Q: A tryptophan on one of the target's loops touches both the first and third helices of this minibinder. The target is an MmcQ/YjbR family DNA-binding protein from Actinomycetota.

Target sequence: MTDTRAPPRPNDENDVVLGTAIETRIRQLALSFPETYEDHPWGDFPVFKVGANKVFAWLTVEPKAVQLTLKLTAEEREVAHLLPYVSVARYVGRYGWITATVTDEETLTAALEWLRESYWLKAPASVREAAWV

Starting binder, 92 residues: SKLLKKLMKLMKRLRKLQKKLKKAIENGESSDSESGGGVSYKDYKDIKKIYKKYEKEAKKVKGDDKEDLKEMLFMIKYTLKDFKKLLDKYLQ

Computed backbone of the complex, before any changes:
Amino acid sequence: MTDTRAPPRPNDENDVVLGTAIETRIRQLALSFPETYEDHPWGDFPVFKVGANKVFAWLTVEPKAVQLTLKLTAEEREVAHLLPYVSVARYVGRYGWITATVTDEETLTAALEWLRESYWLKAPASVREAAWV
Amino acid sequence: SKLLKKLMKLMKRLRKLQKKLKKAIENGESSDSESGGGVSYKDYKDIKKIYKKYEKEAKKVKGDDKEDLKEMLFMIKYTLKDFKKLLDKYLQ
Repeated sequence: MTDTRAPPRPNDENDVVLGTAIETRIRQLALSFPETYEDHPWGDFPVFKVGANKVFAWLTVEPKAVQLTLKLTAEEREVAHLLPYVSVARYVGRYGWITATVTDEETLTAALEWLRESYWLKAPASVREAAWV
Repeated sequence: SKLLKKLMKLMKRLRKLQKKLKKAIENGESSDSESGGGVSYKDYKDIKKIYKKYEKEAKKVKGDDKEDLKEMLFMIKYTLKDFKKLLDKYLQ
């Protein structure tokens, strides 16, 4: 077992920055897709849309986490629900939406892949063609 | 589509009423059997009427927007049910 007498500890008081850092990473990818934009139609949290008001994700920020809600295919969500940080989305779970609790690089990597899948599912066919360039 | 935009606006209106009601409950504001805290069963009935109109319109829509409309309608339906439950609890 390794010796846990570690070097000086990092400043743990930056927990809010960590959640906002995760949010920044997610926002960057969400807005990199063709014809996407951010809106706040339902309150104090971002909703990511493509084309004419088609929602493909939304998130809420916590001090050490982001709760990211997005849509997956039946095959993808079956696999996703094996993971402890994935739950059925409130209200729209029957339409294939999941919520991921994103806390670290591992969970962020999975979430970013799912964000791409959700965008693909929701984008109109003409917009999806632009995404392959 | 225009209908998706209308559903987004209806949801926004519903969430504003829900927030107003929750704040009134937190503040301990008094109520009667029909209204309190600036919200009423009339607000619920008005939104439900608009929801049913849009639900009917959505049945006529074909193509890419159909599933998006179903998702939004379902979100509004359950948010409206939660609002009514809160009204029932608060107003008796």

What surrounds that tryptophan?

A: That is Trp42, and the target's site also offers the aromatic rings of Trp58, Tyr91, Tyr95 and Trp97, along with positively charged Lys49, Lys54, Lys71, Arg90 and Lys122. All structures and binding effects here are computed, with none measured experimentally.

Q: Binder Asp68, in helix 3, forms salt bridges with target Lys54 and Lys122. My colleague thinks D68E weakens binding. Is that so?

A: Yes, predicted binding is far weaker. The mutant cannot be placed reliably on the target, so its contacts are uncertain. Glutamate keeps the charge but adds a methylene, which suggests that reach matters here. Asp68 stays.

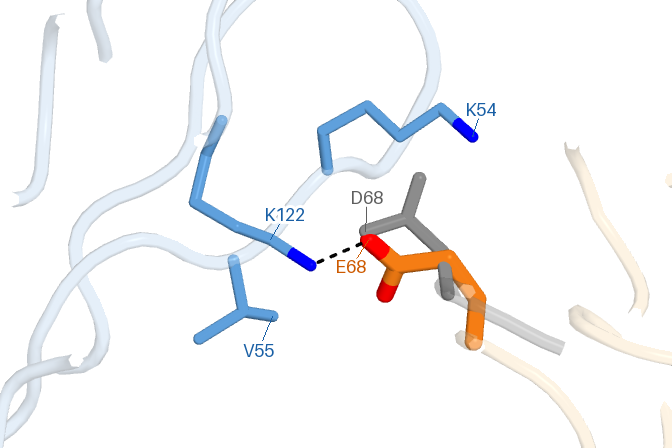
D68E beside target Lys54, Val55 and Lys122, with the old side chain gray, the new one orange and target residues blue. The close-ups each come from a single predicted structure, whose polar contacts are dashed; only those that persist from model to model count as bonds in the text.

Q: Binder Lys5, in helix 1, grazes target Asn53. What is the expected outcome of K5R?

A: Likely comparable to the start. Arginine is just as peripheral. A salt bridge appears between binder Lys19 and target Asp44 without evident benefit, and Lys5 stays.

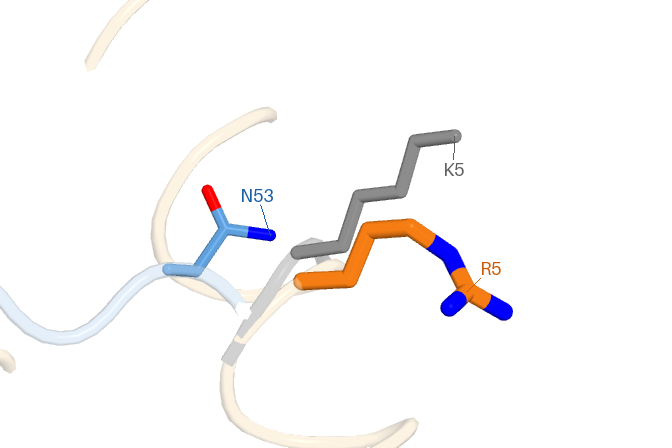
K5R near target Asn53.

Q: Binder Tyr78, in helix 3, rests against target Tyr91. How would you rate Y78Q?

A: Neutral, most likely, so it is not kept. Glutamine still meets Tyr91, as binder Met75 now does too, so a ring seems dispensable here.

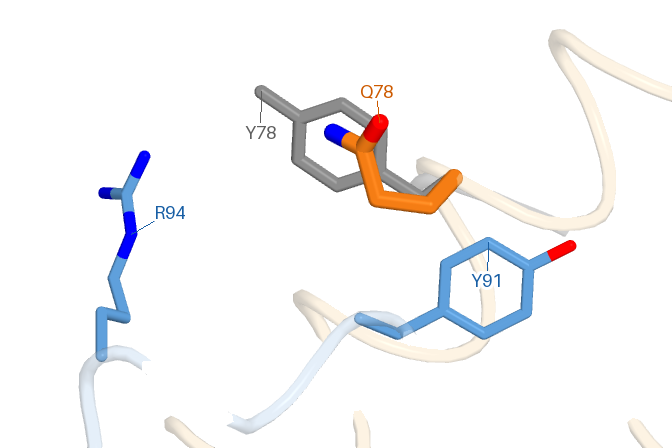
Y78Q with target Tyr91 and Arg94.

Q: Binder Lys12, in helix 1, lies against target Pro41. Does K12G bind more poorly, as my colleague suspects?

A: No, it is predicted to bind more strongly, and it becomes the working design. Glycine only brushes target Pro41 and Trp42, while binder Arg15 gains contact with target Phe45. Glycine usually costs helix stability, but removing a long side chain may let this helix settle better against the target's loop.

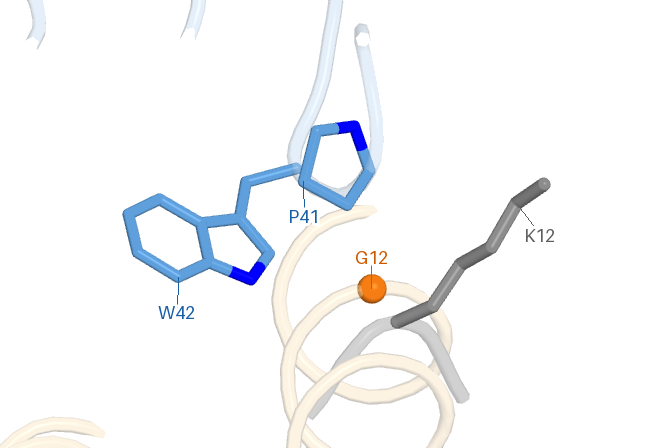
K12G beside target Pro41 and Trp42.

Q: Binder Phe74, in helix 3, sits among target Tyr91, Arg94 and Tyr95. What should I expect from F74S?

A: Likely a large improvement, and it joins K12G in the working design. Serine trades those contacts for a hydrogen bond to the backbone of target Tyr91. Perhaps the ring crowds this loop, whereas a small hydroxyl fits against its main chain.

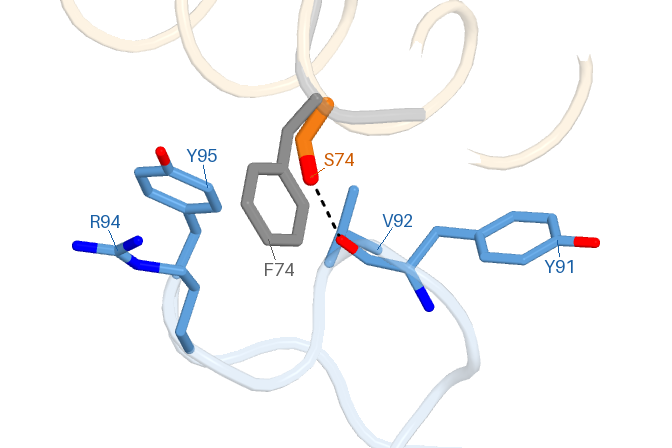
F74S with target Tyr91, Val92, Arg94 and Tyr95.

Q: Binder Lys70, in helix 3, leans on target Tyr95. How does K70E rate?

A: Most likely neutral, and it is set aside. Glutamate keeps the contact despite the reversed charge, suggesting that the ring mainly uses the side chain's hydrocarbon stretch.

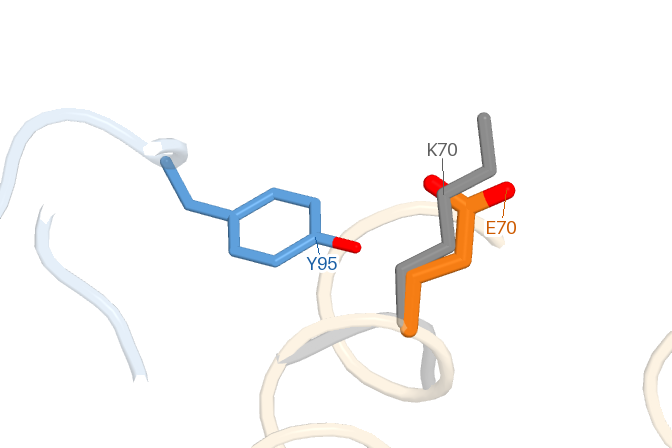
K70E next to target Tyr95.

Q: Binder Glu29, in a loop, has no lasting contact with the target. My colleague expects E29D to hurt binding. Do you?

A: No, predicted binding is comparable. Aspartate also stays clear of the target, which probably explains the indifference. Glu29 remains.

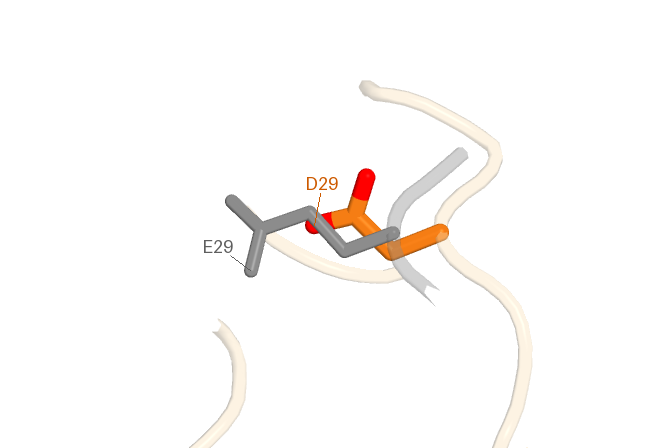
E29D, with the old binder laid onto the new pose and no target residue close enough to draw.

Q: Binder Met72, in helix 3, touches target Trp42. What is the forecast for M72Y?

A: Likely comparable to the working design, which keeps methionine. Tyrosine meets target Val55 and hydrogen-bonds to the backbone there and at Asn53. However, it gives up Trp42, and binder Met8 loses its own contact with Val55, so gains and losses may cancel.

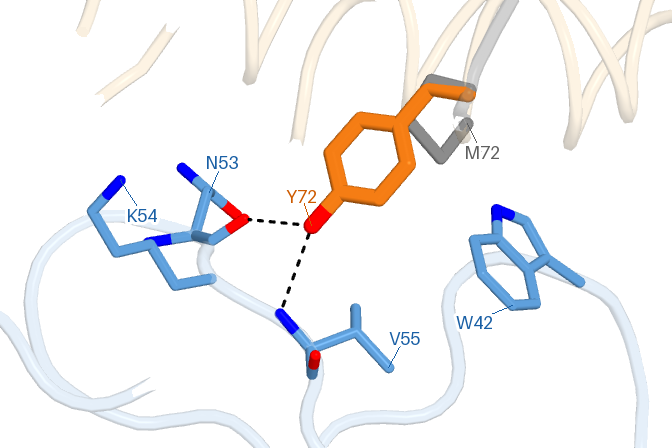
M72Y among target Trp42, Asn53, Lys54 and Val55.

Q: Back at binder Lys70, against target Tyr95, how would you judge K70R?

A: Probably neutral, so lysine stays. Arginine touches the same ring, as lysine and glutamate do, which fits a contact insensitive to charge.

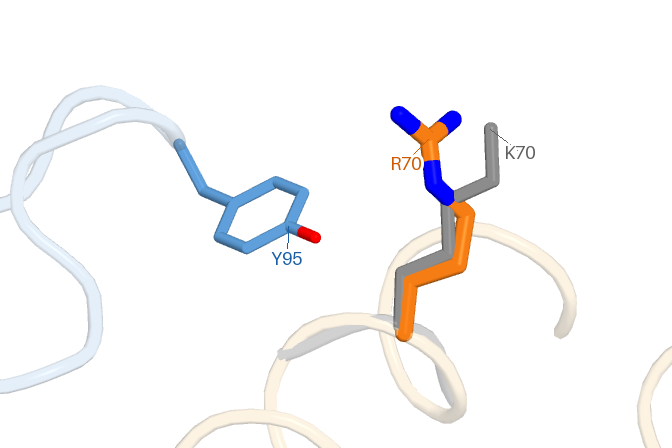
K70R beside target Tyr95.

Q: Binder Asp82, in helix 3, has a salt bridge to target Arg90 and a hydrogen bond to target Tyr91. Is my colleague correct that D82R binds more poorly?

A: Yes, according to the prediction. Arginine touches Tyr91 but loses the hydrogen bond and brings a positive charge close to Arg90. Turning attraction into repulsion is the likely cost, and Asp82 is retained.

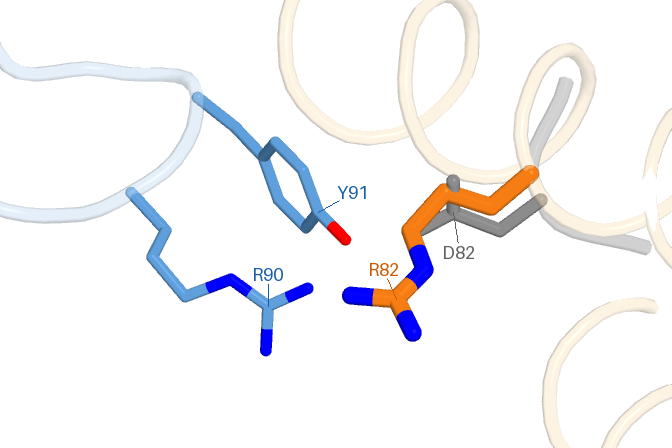
D82R with target Arg90 and Tyr91.

Q: Binder Lys19, in helix 1, pairs with target Asp44 in the working design. What is expected of K19N?

A: Likely comparable binding, and it is not adopted. Asparagine makes no persistent contact, so the salt bridge seems worth little, as is common for charge pairs exposed to water.

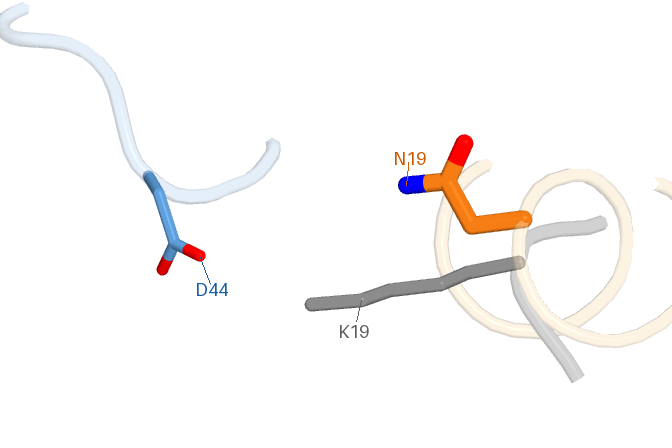
K19N near target Asp44.

Q: Binder Met8, in helix 1, nestles among target Pro41, Trp42, Lys49 and Val55. What is your rating of M8D?

A: Beneficial, most likely, making the working design M8D/K12G/F74S. Aspartate still touches Pro41, and it forms a hydrogen bond with Trp42 and a salt bridge with Lys49. These polar interactions apparently outweigh the nearby negative charge of target Asp39.

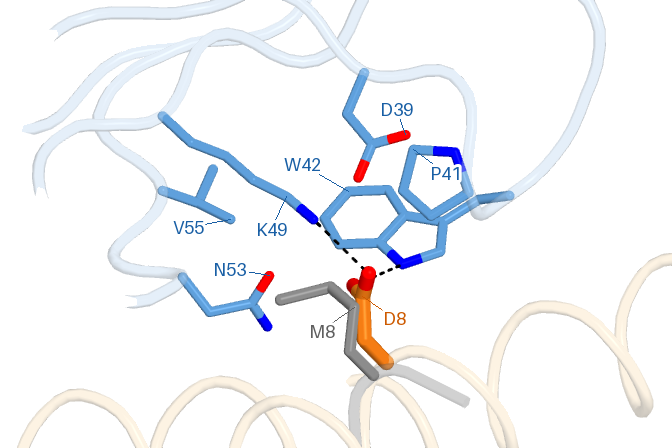
M8D among target Asp39, Pro41, Trp42, Lys49, Asn53 and Val55.

Q: Binder Asp64, in a loop, hydrogen-bonds through its backbone to target Lys54. Would D64E weaken binding, as my colleague believes?

A: No, modelled binding is about the same, and aspartate stays. Glutamate keeps that bond, reaches target Pro124 and hydrogen-bonds to the backbone of target Ala125. The contacts do not explain why these additions bring no gain.

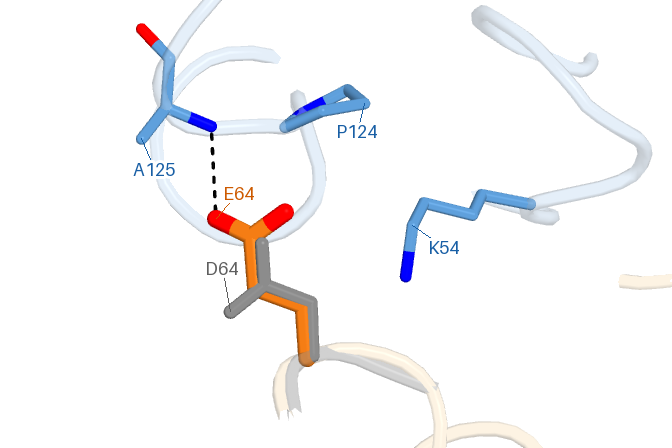
D64E with target Lys54, Pro124 and Ala125.

Q: Binder Ser1, at the chain's tip, skims target Ala52. What is the outlook for S1L?

A: Likely comparable, so it is left out. Leucine hardly engages Ala52 either, and probably buries little surface. The bridge from binder Lys19 to target Asp44, which comes and goes between models, reappears.

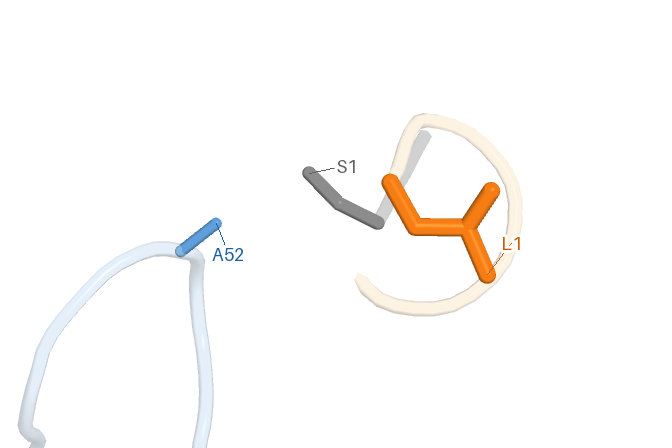
S1L near target Ala52.

Q: Binder Asp8 now bonds with target Trp42 and Lys49. How do you rate D8E?

A: Harmful, most likely, so Asp8 stays. Glutamate keeps the Lys49 salt bridge and remains by target Pro41 and Asp39, but the hydrogen bond to Trp42 is gone. The longer chain seems unable to serve both partners, and the return of binder Lys19's bridge does not compensate.

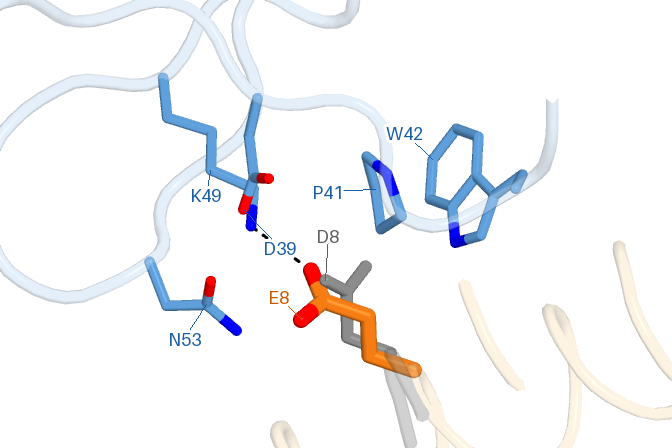
D8E with target Asp39, Pro41, Trp42, Lys49 and Asn53.

Q: D8Y replaces that same partner of target Trp42 and Lys49. My colleague anticipates poorer binding. Do you agree?

A: Yes, it is predicted to be far poorer, and it is dropped. Tyrosine lies against target Trp42, Lys49, Asn53 and Val55 and hydrogen-bonds to the Asn53 backbone. Binder Lys19 and Asp68 also gain contact with target Asp44 and Lys54, respectively. Yet aspartate's salt bridge and Trp42 hydrogen bond are both lost, and bulk appears to be no substitute.

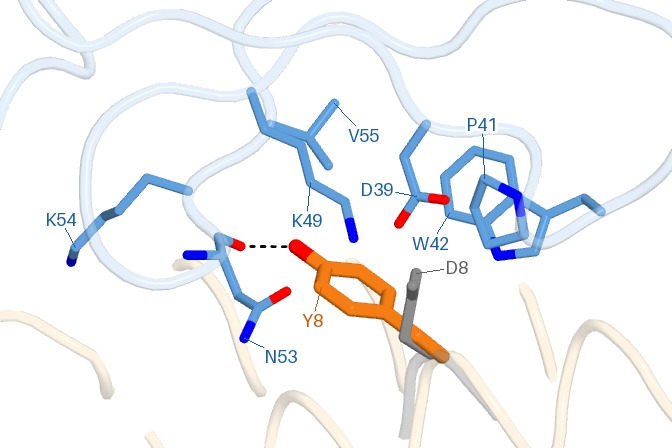
D8Y among target Asp39, Pro41, Trp42, Lys49, Asn53, Lys54 and Val55.

Q: Given binder Ser1's faint contact with target Ala52, what should S1A do?

A: Binding is likely comparable, and serine remains. Alanine is equally marginal. Binder Arg15 loses contact with target Phe45 at no clear cost, so that contact alone may not explain the benefit of K12G.

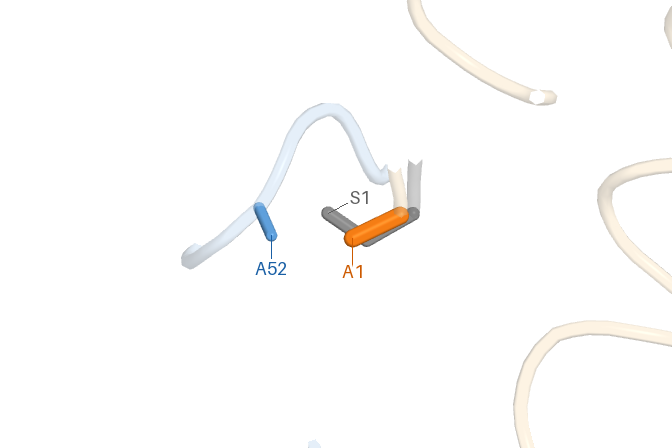
S1A beside target Ala52.

Q: Binder Thr79, in helix 3, only just reaches target Tyr91. What is your verdict on T79M?

A: Most likely harmful, so threonine is kept. Methionine makes fuller contact with Tyr91, which does not itself explain the loss. Crowding of that ring is one possibility.

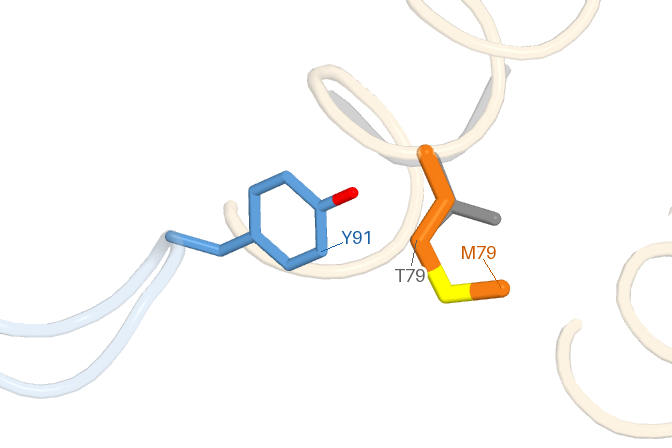
T79M next to target Tyr91.

Q: Binder Tyr78 still rests against target Tyr91. Is Y78N the weaker binder my colleague takes it for?

A: No, expected binding is comparable, and Tyr78 stays. Asparagine preserves the contact, as glutamine does, suggesting a tolerant position.

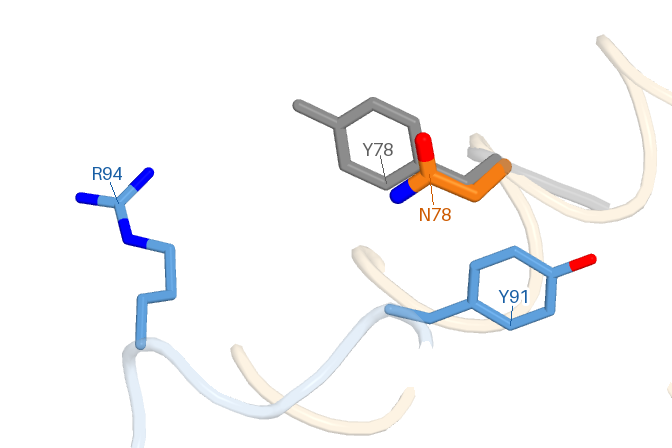
Y78N with target Tyr91 and Arg94.

Q: Which design comes out best overall?

A: M8D/K12G/F74S, which has a confidently modelled interface and is predicted to bind far better than the start.

Its sequence: SKLLKKLDKLMGRLRKLQKKLKKAIENGESSDSESGGGVSYKDYKDIKKIYKKYEKEAKKVKGDDKEDLKEMLSMIKYTLKDFKKLLDKYLQ

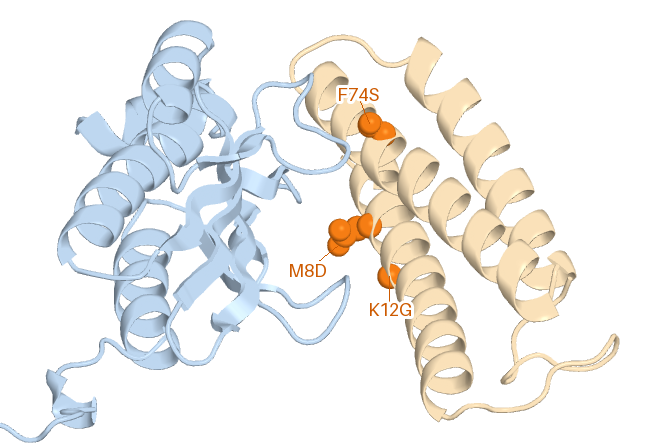
The final complex, with the target pale blue, the binder pale orange and the side chains changed by M8D/K12G/F74S as orange spheres.

Q: What does this target want from a binder?

A: The predictions favor well-placed acids facing its positive charges. Binder Asp8 pairs with target Lys49 while bonding to Trp42. Along helix 3, Asp65 and Asp68 meet target Lys54, Glu67 and Glu71 meet target Lys71, Asp68 and Glu71 share target Lys122, and Asp82 meets target Arg90. Binder Met11, Arg15, Met72 and Met75 gather around target Trp42, though their importance is inferred mainly from the structure. Small residues are favored against the target's loops, with glycine at binder position 12 and serine at 74.

The predictions argue against lengthening binder Asp8 or Asp68 to glutamate, placing a large ring at 8 or 74, reversing the charge at 82, or putting methionine at 79. Binder positions 1, 5, 19, 29, 64, 70, 72 and 78 tolerate the mutations tried. Overall, the length and polar fit of a side chain appear to matter more than how much of the target it touches.